# Residue replacements in a minibinder against malonate decarboxylase acyl carrier protein

The target was malonate decarboxylase acyl carrier protein.

Target sequence: MEILNFEFPSSKVKARRAHVGVVGSGDLEILMEPSVDGETRVTIQTSVTGFVDTWKAVIERFLQQHPEAANIEIHDFGATPGTVALRLQQAVEVSKS

Starting binder sequence: GNPNADLTAPASPEETKSHIKYVKKNLGFDPTDKKQVAKMTHKEYAKLTPEQQRAYLDILDKL

Predicted complex (target, then binder):
Amino acid sequence: MEILNFEFPSSKVKARRAHVGVVGSGDLEILMEPSVDGETRVTIQTSVTGFVDTWKAVIERFLQQHPEAANIEIHDFGATPGTVALRLQQAVEVSKS
Amino acid sequence: GNPNADLTAPASPEETKSHIKYVKKNLGFDPTDKKQVAKMTHKEYAKLTPEQQRAYLDILDKL
Repeated sequence: MEILNFEFPSSKVKARRAHVGVVGSGDLEILMEPSVDGETRVTIQTSVTGFVDTWKAVIERFLQQHPEAANIEIHDFGATPGTVALRLQQAVEVSKS
Repeated sequence: GNPNADLTAPASPEETKSHIKYVKKNLGFDPTDKKQVAKMTHKEYAKLTPEQQRAYLDILDKL
């Protein structure tokens, strides 16, 4: 098990709350909450080790499209990069409703 | 900037076409098919060149 922490600059607009995903093999859970201090923070607890650069790449691309200030917590149970990207997009969709 | 840090830039149409062909031929799945997105493992993604990684991520954004 590996814990990753990333910090990124954000826009001044706060993200909206979302909670998506499931605890299950090959999937992940995402909690996204507004950040109040102008930074986006991503904490990832993953069952797969050694792919920090992959996580960073997927997250950076997501945040370029969604720069709102957020605290994002991810619990990963072996999701592949495509599943991570889809769950992040789902979190955005949920946050808008 | 660091080229790896700039994986957020859009892929060219040529990069995208080349990556789709590569994945279908060498990995046996269609990266543009939403039902097959779980098939690109972390290990296989990590083996891609930065150009291929950019193309793959760009495809995912458009699913």

All structures and effects on binding described here came from computation, not from measurement.

## 1. Leu7Arg/Tyr45Ile

In the starting binder, which served as the first template, loop residue Leu7 made a backbone hydrogen bond to target Arg61, and Tyr45 in helix 2 rested on target Thr54 and Pro81. The double replacement came out behind in the prediction. Arg7 kept the hydrogen bond, touched target Ala57 and formed a salt bridge with target Asp53, while Ile45 retained the tyrosine's partners. These contacts did not explain the setback.

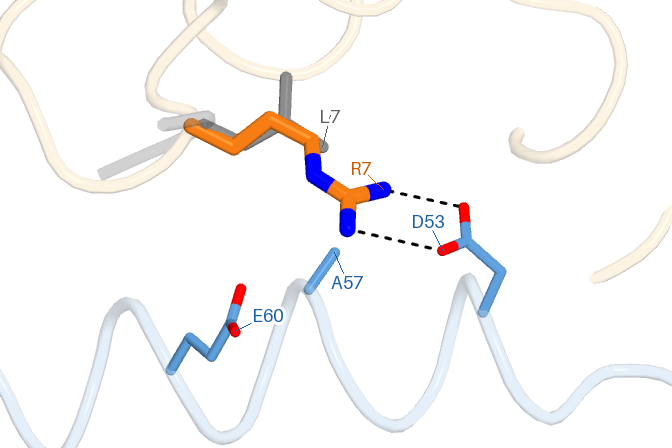
Leu7Arg beside target Asp53, Ala57 and Glu60, with the old side chain gray, the new one orange and target residues blue. Each close-up shows one of several predicted models, with close polar atoms joined by dashes; the description keeps to bonds found in a majority of the models.

## 2. Asn4Tyr

Binder loop residue Asn4 had no persistent contact with the target. The prediction put the tyrosine variant behind the template. Tyr4 lay against target Leu63 and Gln64 and hydrogen-bonded to the backbone of target Pro9, so added contact was evidently no guarantee of improvement.

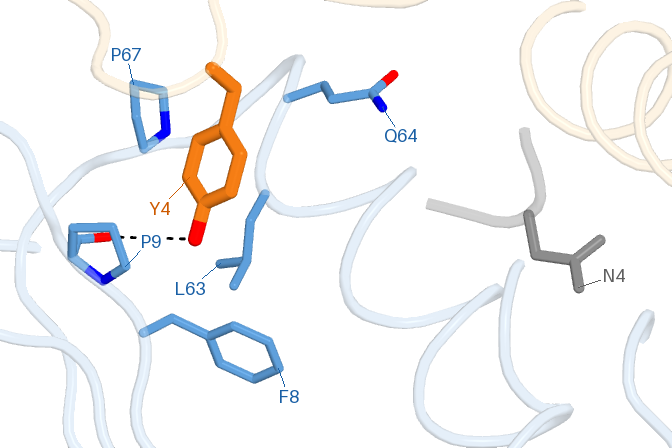
Asn4Tyr near target Pro9, Leu63 and Gln64, with the old binder superimposed on the new pose.

## 3. Pro10Tyr/Asp58Trp

Binder loop residue Pro10 grazed target Arg61, with which Asp58 in helix 3 formed a salt bridge. This variant came out far behind in the prediction. Both new aromatic residues only brushed Arg61. Loss of the charge pair was a plausible cause, although removing the proline may also have loosened the loop.

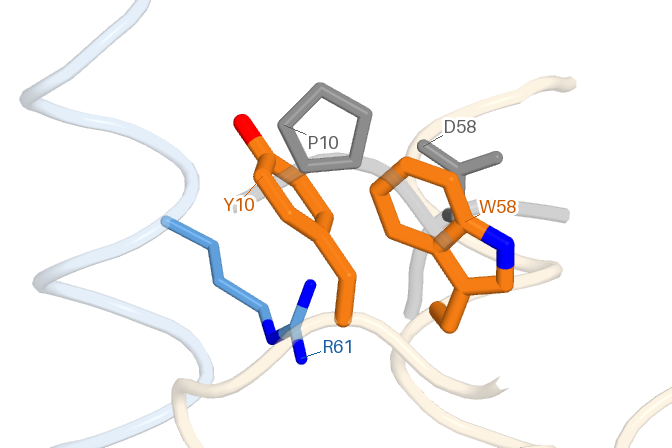
Asp58Trp and Pro10Tyr around target Arg61.

## 4. Asp58Glu/Asp61Met

Asp58 and Asp61, in binder helix 3, each formed a salt bridge with target Arg61. Replacing both left the variant behind in the prediction. Glu58 preserved its bridge, whereas Met61 simply lay against target Arg61, Phe62 and Gln65. The wider packing may not have repaid the lost charge, though the longer side chain at 58 could also have contributed.

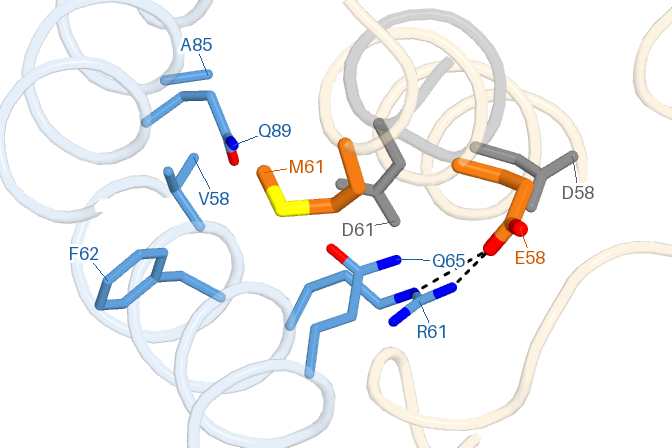
Asp61Met and Asp58Glu with target Arg61, Phe62, Gln65 and neighbours.

## 5. Ala5Val

Ala5, in a binder loop, made no lasting contact with the target. The valine variant came out ahead in the prediction and became the template. Val5 made no lasting contact either, so the interface offered no direct explanation.

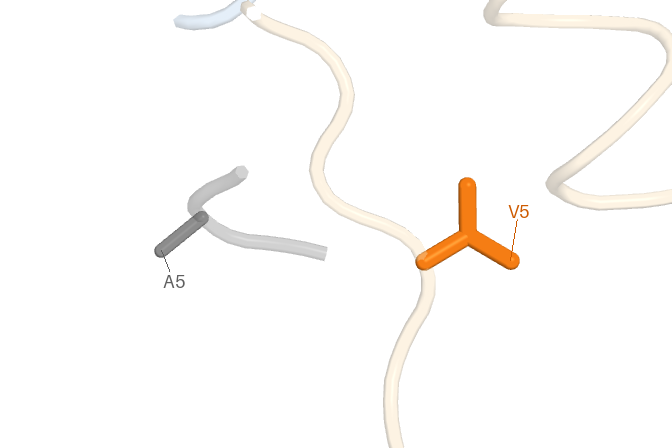
Ala5Val, with the old binder superimposed on the new pose and no target residue near enough to draw.

## 6. Tyr45Arg/Tyr56Phe

Binder Tyr45 sat against target Thr54 and Pro81, and Tyr56 in helix 3 lightly touched target Pro81 and Gly82. In the prediction, the pair fell far behind. The variant could not be placed on the target with confidence, leaving its contacts unknown and neither replacement individually to blame.

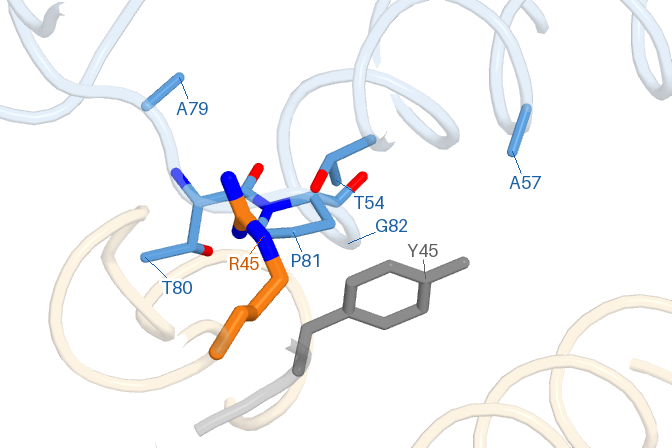
Tyr45Arg near target Thr54, Pro81 and Gly82, with the variant superimposed on the earlier design's pose.

## 7. His42Asn/Asp58Pro

His42 in binder helix 2 touched target Phe51 and Pro81 and hydrogen-bonded to the backbone of target Ala79; binder Asp58 paired with target Arg61. The variant finished far behind the template in the prediction. Asn42 reproduced the histidine's contacts, but Pro58 touched Arg61 without a salt bridge. The lost charge and proline's tendency to disrupt helices were likely contributors, though neither was isolated.

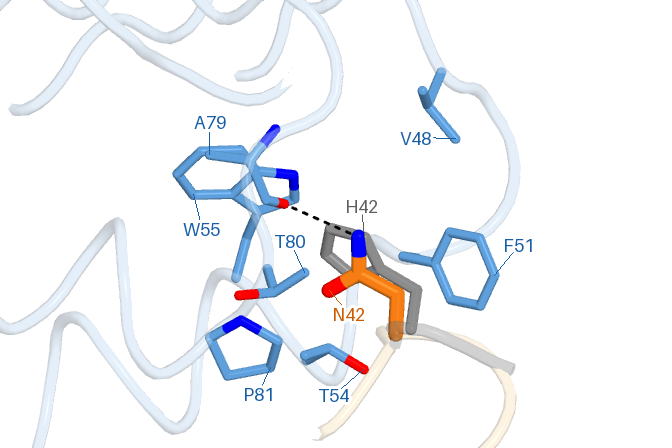
His42Asn among target Phe51, Ala79, Pro81 and neighbours.

## 8. His19Val/His42Phe

His19 in binder helix 1 had no stable target contact, while His42 met target Phe51, Ala79 and Pro81. Together the replacements came out ahead in the prediction, and both entered the template. Val19 remained off the interface. Phe42 gave up the hydrogen bond but nestled among target Phe51, Thr54, Trp55, Ala79, Thr80 and Pro81, suggesting that this largely nonpolar pocket suited a hydrophobic ring.

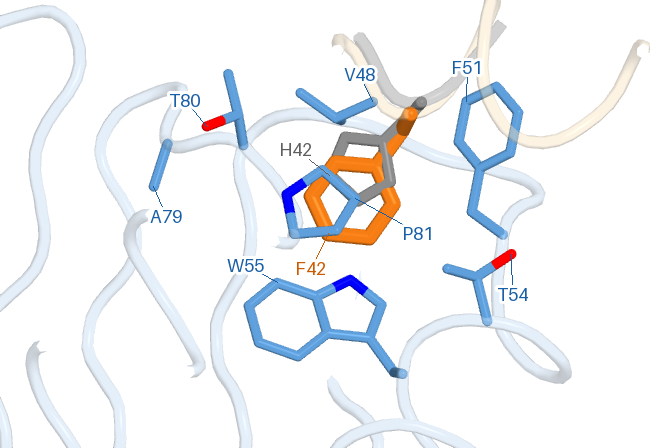
His42Phe among target Phe51, Thr54, Trp55, Ala79, Thr80 and Pro81.

## 9. Phe42His

Binder Phe42, seated in that pocket, was returned to histidine while Val19 stayed. The reversion came out far behind in the prediction. His42 regained the bond to the target Ala79 backbone and still touched target Phe51, but lost the wider packing. Because only position 42 changed, this pointed to phenylalanine as the source of the preceding gain.

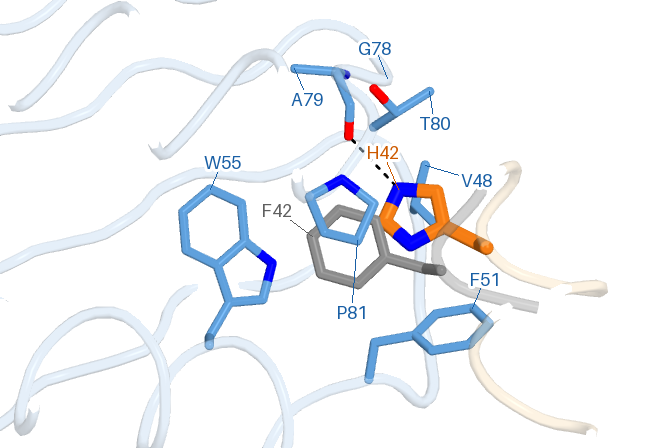
Phe42His beside target Phe51, Trp55, Ala79 and Pro81.

## 10. Tyr45Phe

In this template, binder Tyr45 leaned on target Thr54. Removing its hydroxyl left the prediction about level, and the template was retained. Phe45 touched target Thr54 and Pro81, and the hydroxyl appeared dispensable.

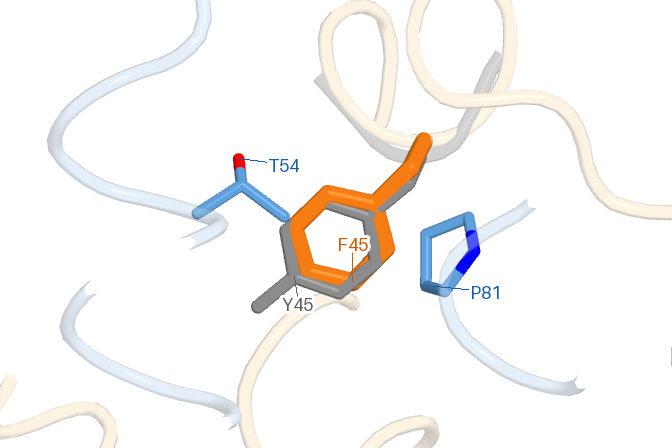
Tyr45Phe beside target Thr54 and Pro81.

## 11. Thr41Trp

Thr41, in the binder loop before helix 2, skimmed target Thr80 and Pro81. With tryptophan there, the variant dropped behind in the prediction. Trp41 settled against Thr80, which did not account for the result; its bulk may have been awkward beside binder Phe42.

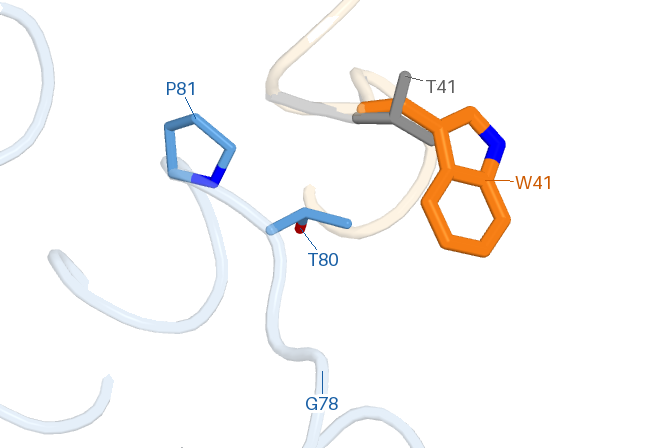
Thr41Trp near target Gly78, Thr80 and Pro81.

## 12. Ala38Asp/Ala46Asp

Binder loop residue Ala38 made a backbone hydrogen bond to target Thr80, and Ala46 in helix 2 touched target Phe51. The prediction placed this variant ahead, and both aspartates were carried into the template.

Asp38 only grazed target Thr80 and Thr83, while Asp46 stayed against Phe51. Elsewhere, binder Val37 took over the backbone bond to Thr80, binder Tyr45 regained target Pro81, and binder Leu63 reached target Leu86. Neither aspartate formed a salt bridge with the target, so the gain may have reflected a small shift in seating. It could not be assigned to either replacement alone.

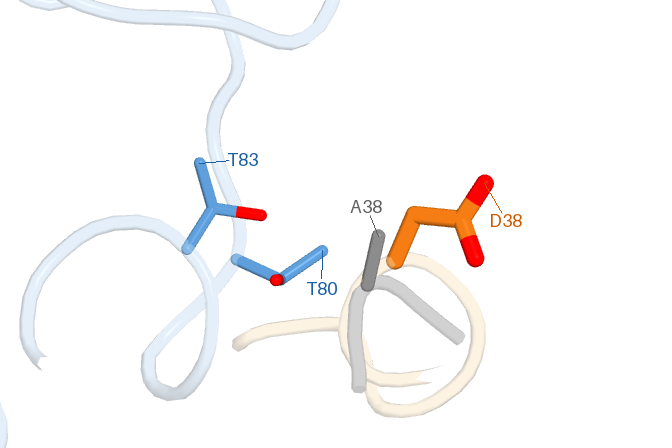
Ala38Asp beside target Thr80 and Thr83.

## 13. Tyr45Asn

Binder Tyr45 again lay against target Thr54 and Pro81. Asparagine came out roughly even in the prediction and was not adopted. Asn45 made only glancing contact with those residues, while binder Phe42 gained target Val84 and binder Leu60 lost target Ala85. This template apparently did not need a ring at 45.

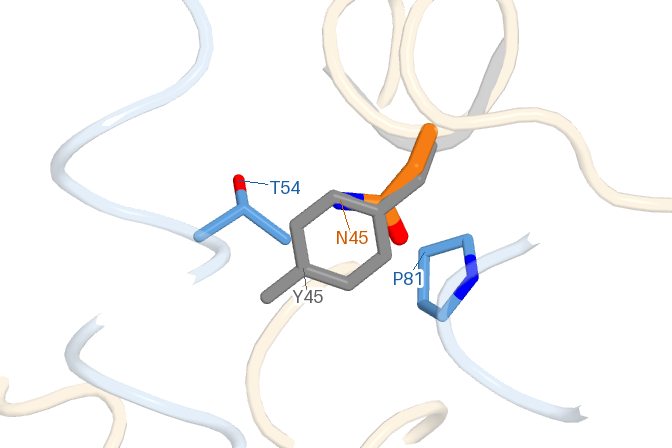
Tyr45Asn beside target Thr54 and Pro81.

## 14. Ala9Gln

Binder loop residue Ala9 made a backbone hydrogen bond to target Arg61. The prediction was essentially unchanged by glutamine, so the template stood. Gln9 kept the bond, as expected of an interaction that did not use the side chain.

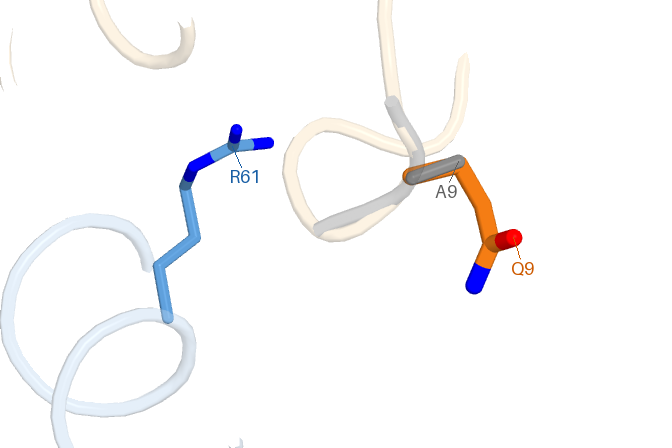
Ala9Gln beside target Arg61.

## 15. Val37Ala/Asp46Gly

Binder loop residue Val37 rested on target Gly82 and Leu86 and made a backbone bond to target Thr80; binder Asp46 touched target Phe51. Shortening both put the variant far behind in the prediction. Ala37 had no sustained target contact, and Gly46 merely brushed target Thr54. Binder Asp38 gained contacts, but binder Thr8, Ala9 and Lys34 lost some. Reduced packing at 37, a helix weakened by glycine, or both may have unsettled the pose.

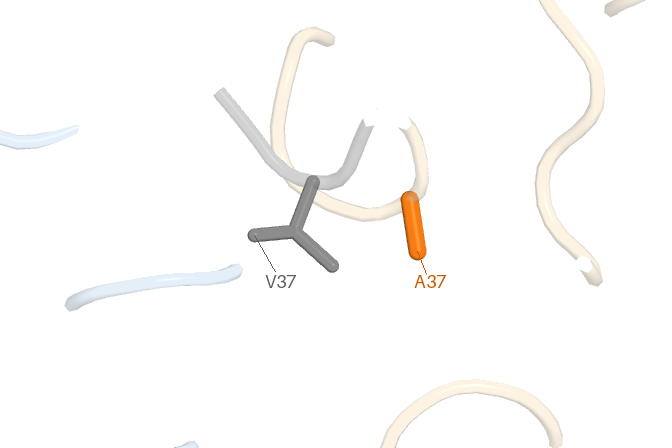
Val37Ala, with the old binder superimposed on the new pose and no target residue near enough to draw.

## 16. Ala9Leu/Phe42Leu

Binder Ala9 bonded through its backbone to target Arg61, and Phe42 filled the pocket around target Phe51 and Trp55. The two leucines came out far behind in the prediction. Leu9 kept the backbone bond, whereas Leu42 touched target Val48, Phe51 and Pro81 but no longer reached Thr54, Trp55, Ala79 or Thr80. Poorer filling of the pocket seemed the likelier cause, although Leu9 was not tested alone.

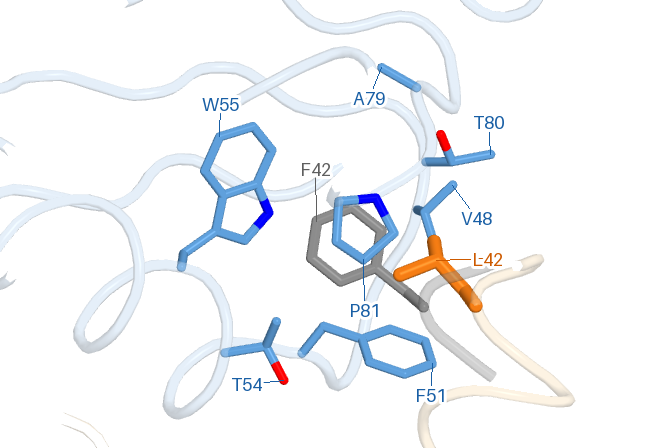
Phe42Leu among target Val48, Phe51, Trp55, Pro81 and neighbours.

## 17. Thr8Gln/Lys34Tyr

In the binder's loops, Thr8 touched target Glu60 and Arg61 and hydrogen-bonded to target Gln64, while Lys34 lay along target Leu86. The variant ran about level with the template in the prediction and was not kept. Gln8 hydrogen-bonded to target Glu60 and Gln64 and to the backbone of target Ala57 and Arg61, but Tyr34 scarcely reached Leu86. The changes may have cancelled, or the new bonds may have offered little over bonds to water.

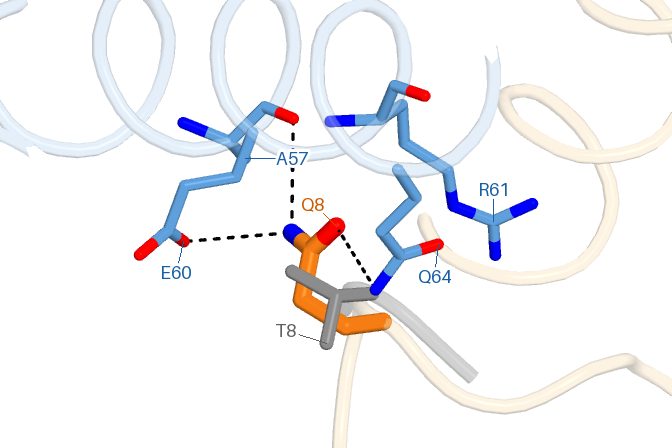
Thr8Gln with target Ala57, Glu60, Arg61 and Gln64.

## Final design and preferences of the target

The best design was variant 12, which carried Ala5Val/His19Val/Ala38Asp/His42Phe/Ala46Asp. It came out far ahead of the starting binder in the prediction, with a confidently modelled interface.

Final binder sequence: GNPNVDLTAPASPEETKSVIKYVKKNLGFDPTDKKQVDKMTFKEYDKLTPEQQRAYLDILDKL

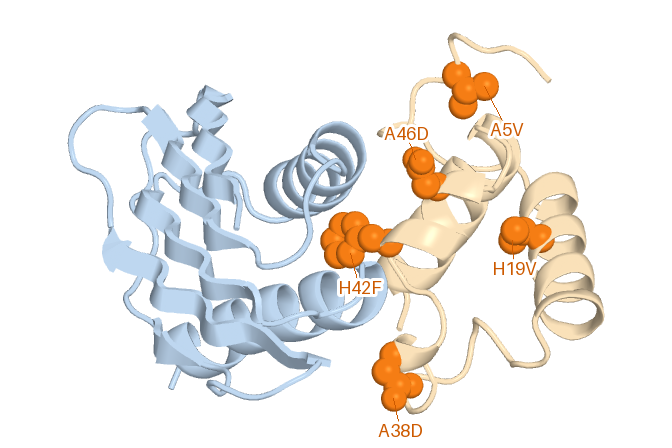
The final complex, with the target pale blue, the binder pale orange and side chains that differ from the start shown as orange spheres.

The predictions most clearly favored phenylalanine at binder position 42, in the pocket lined by target Phe51, Thr54, Trp55 and Ala79 to Pro81. Histidine fell far behind it despite offering a hydrogen bond, as did a paired variant containing leucine.

They also appeared to favor acidic side chains at binder positions 58 and 61, facing target Arg61, and a nonpolar side chain such as valine at 37, against target Gly82 and Leu86. That evidence came only from paired replacements. Backbone bonds from binder positions 7 and 9 further held target Arg61, while binder Leu57 and Leu60, never varied, supplied packing near target Ala57 and Ala85, respectively. In the binder, Val5 and the Asp38/Asp46 pair were favored for less clear reasons, and position 45 tolerated phenylalanine or asparagine.

The predictions disfavored variants that removed a salt bridge to target Arg61, put proline or glycine into the contacting helices, combined binder Arg45 with Phe56, or added a bulky aromatic at binder position 4 or 41. Overall, they favored filling the pocket and preserving the charge pairs over adding contacts at the edge of the interface.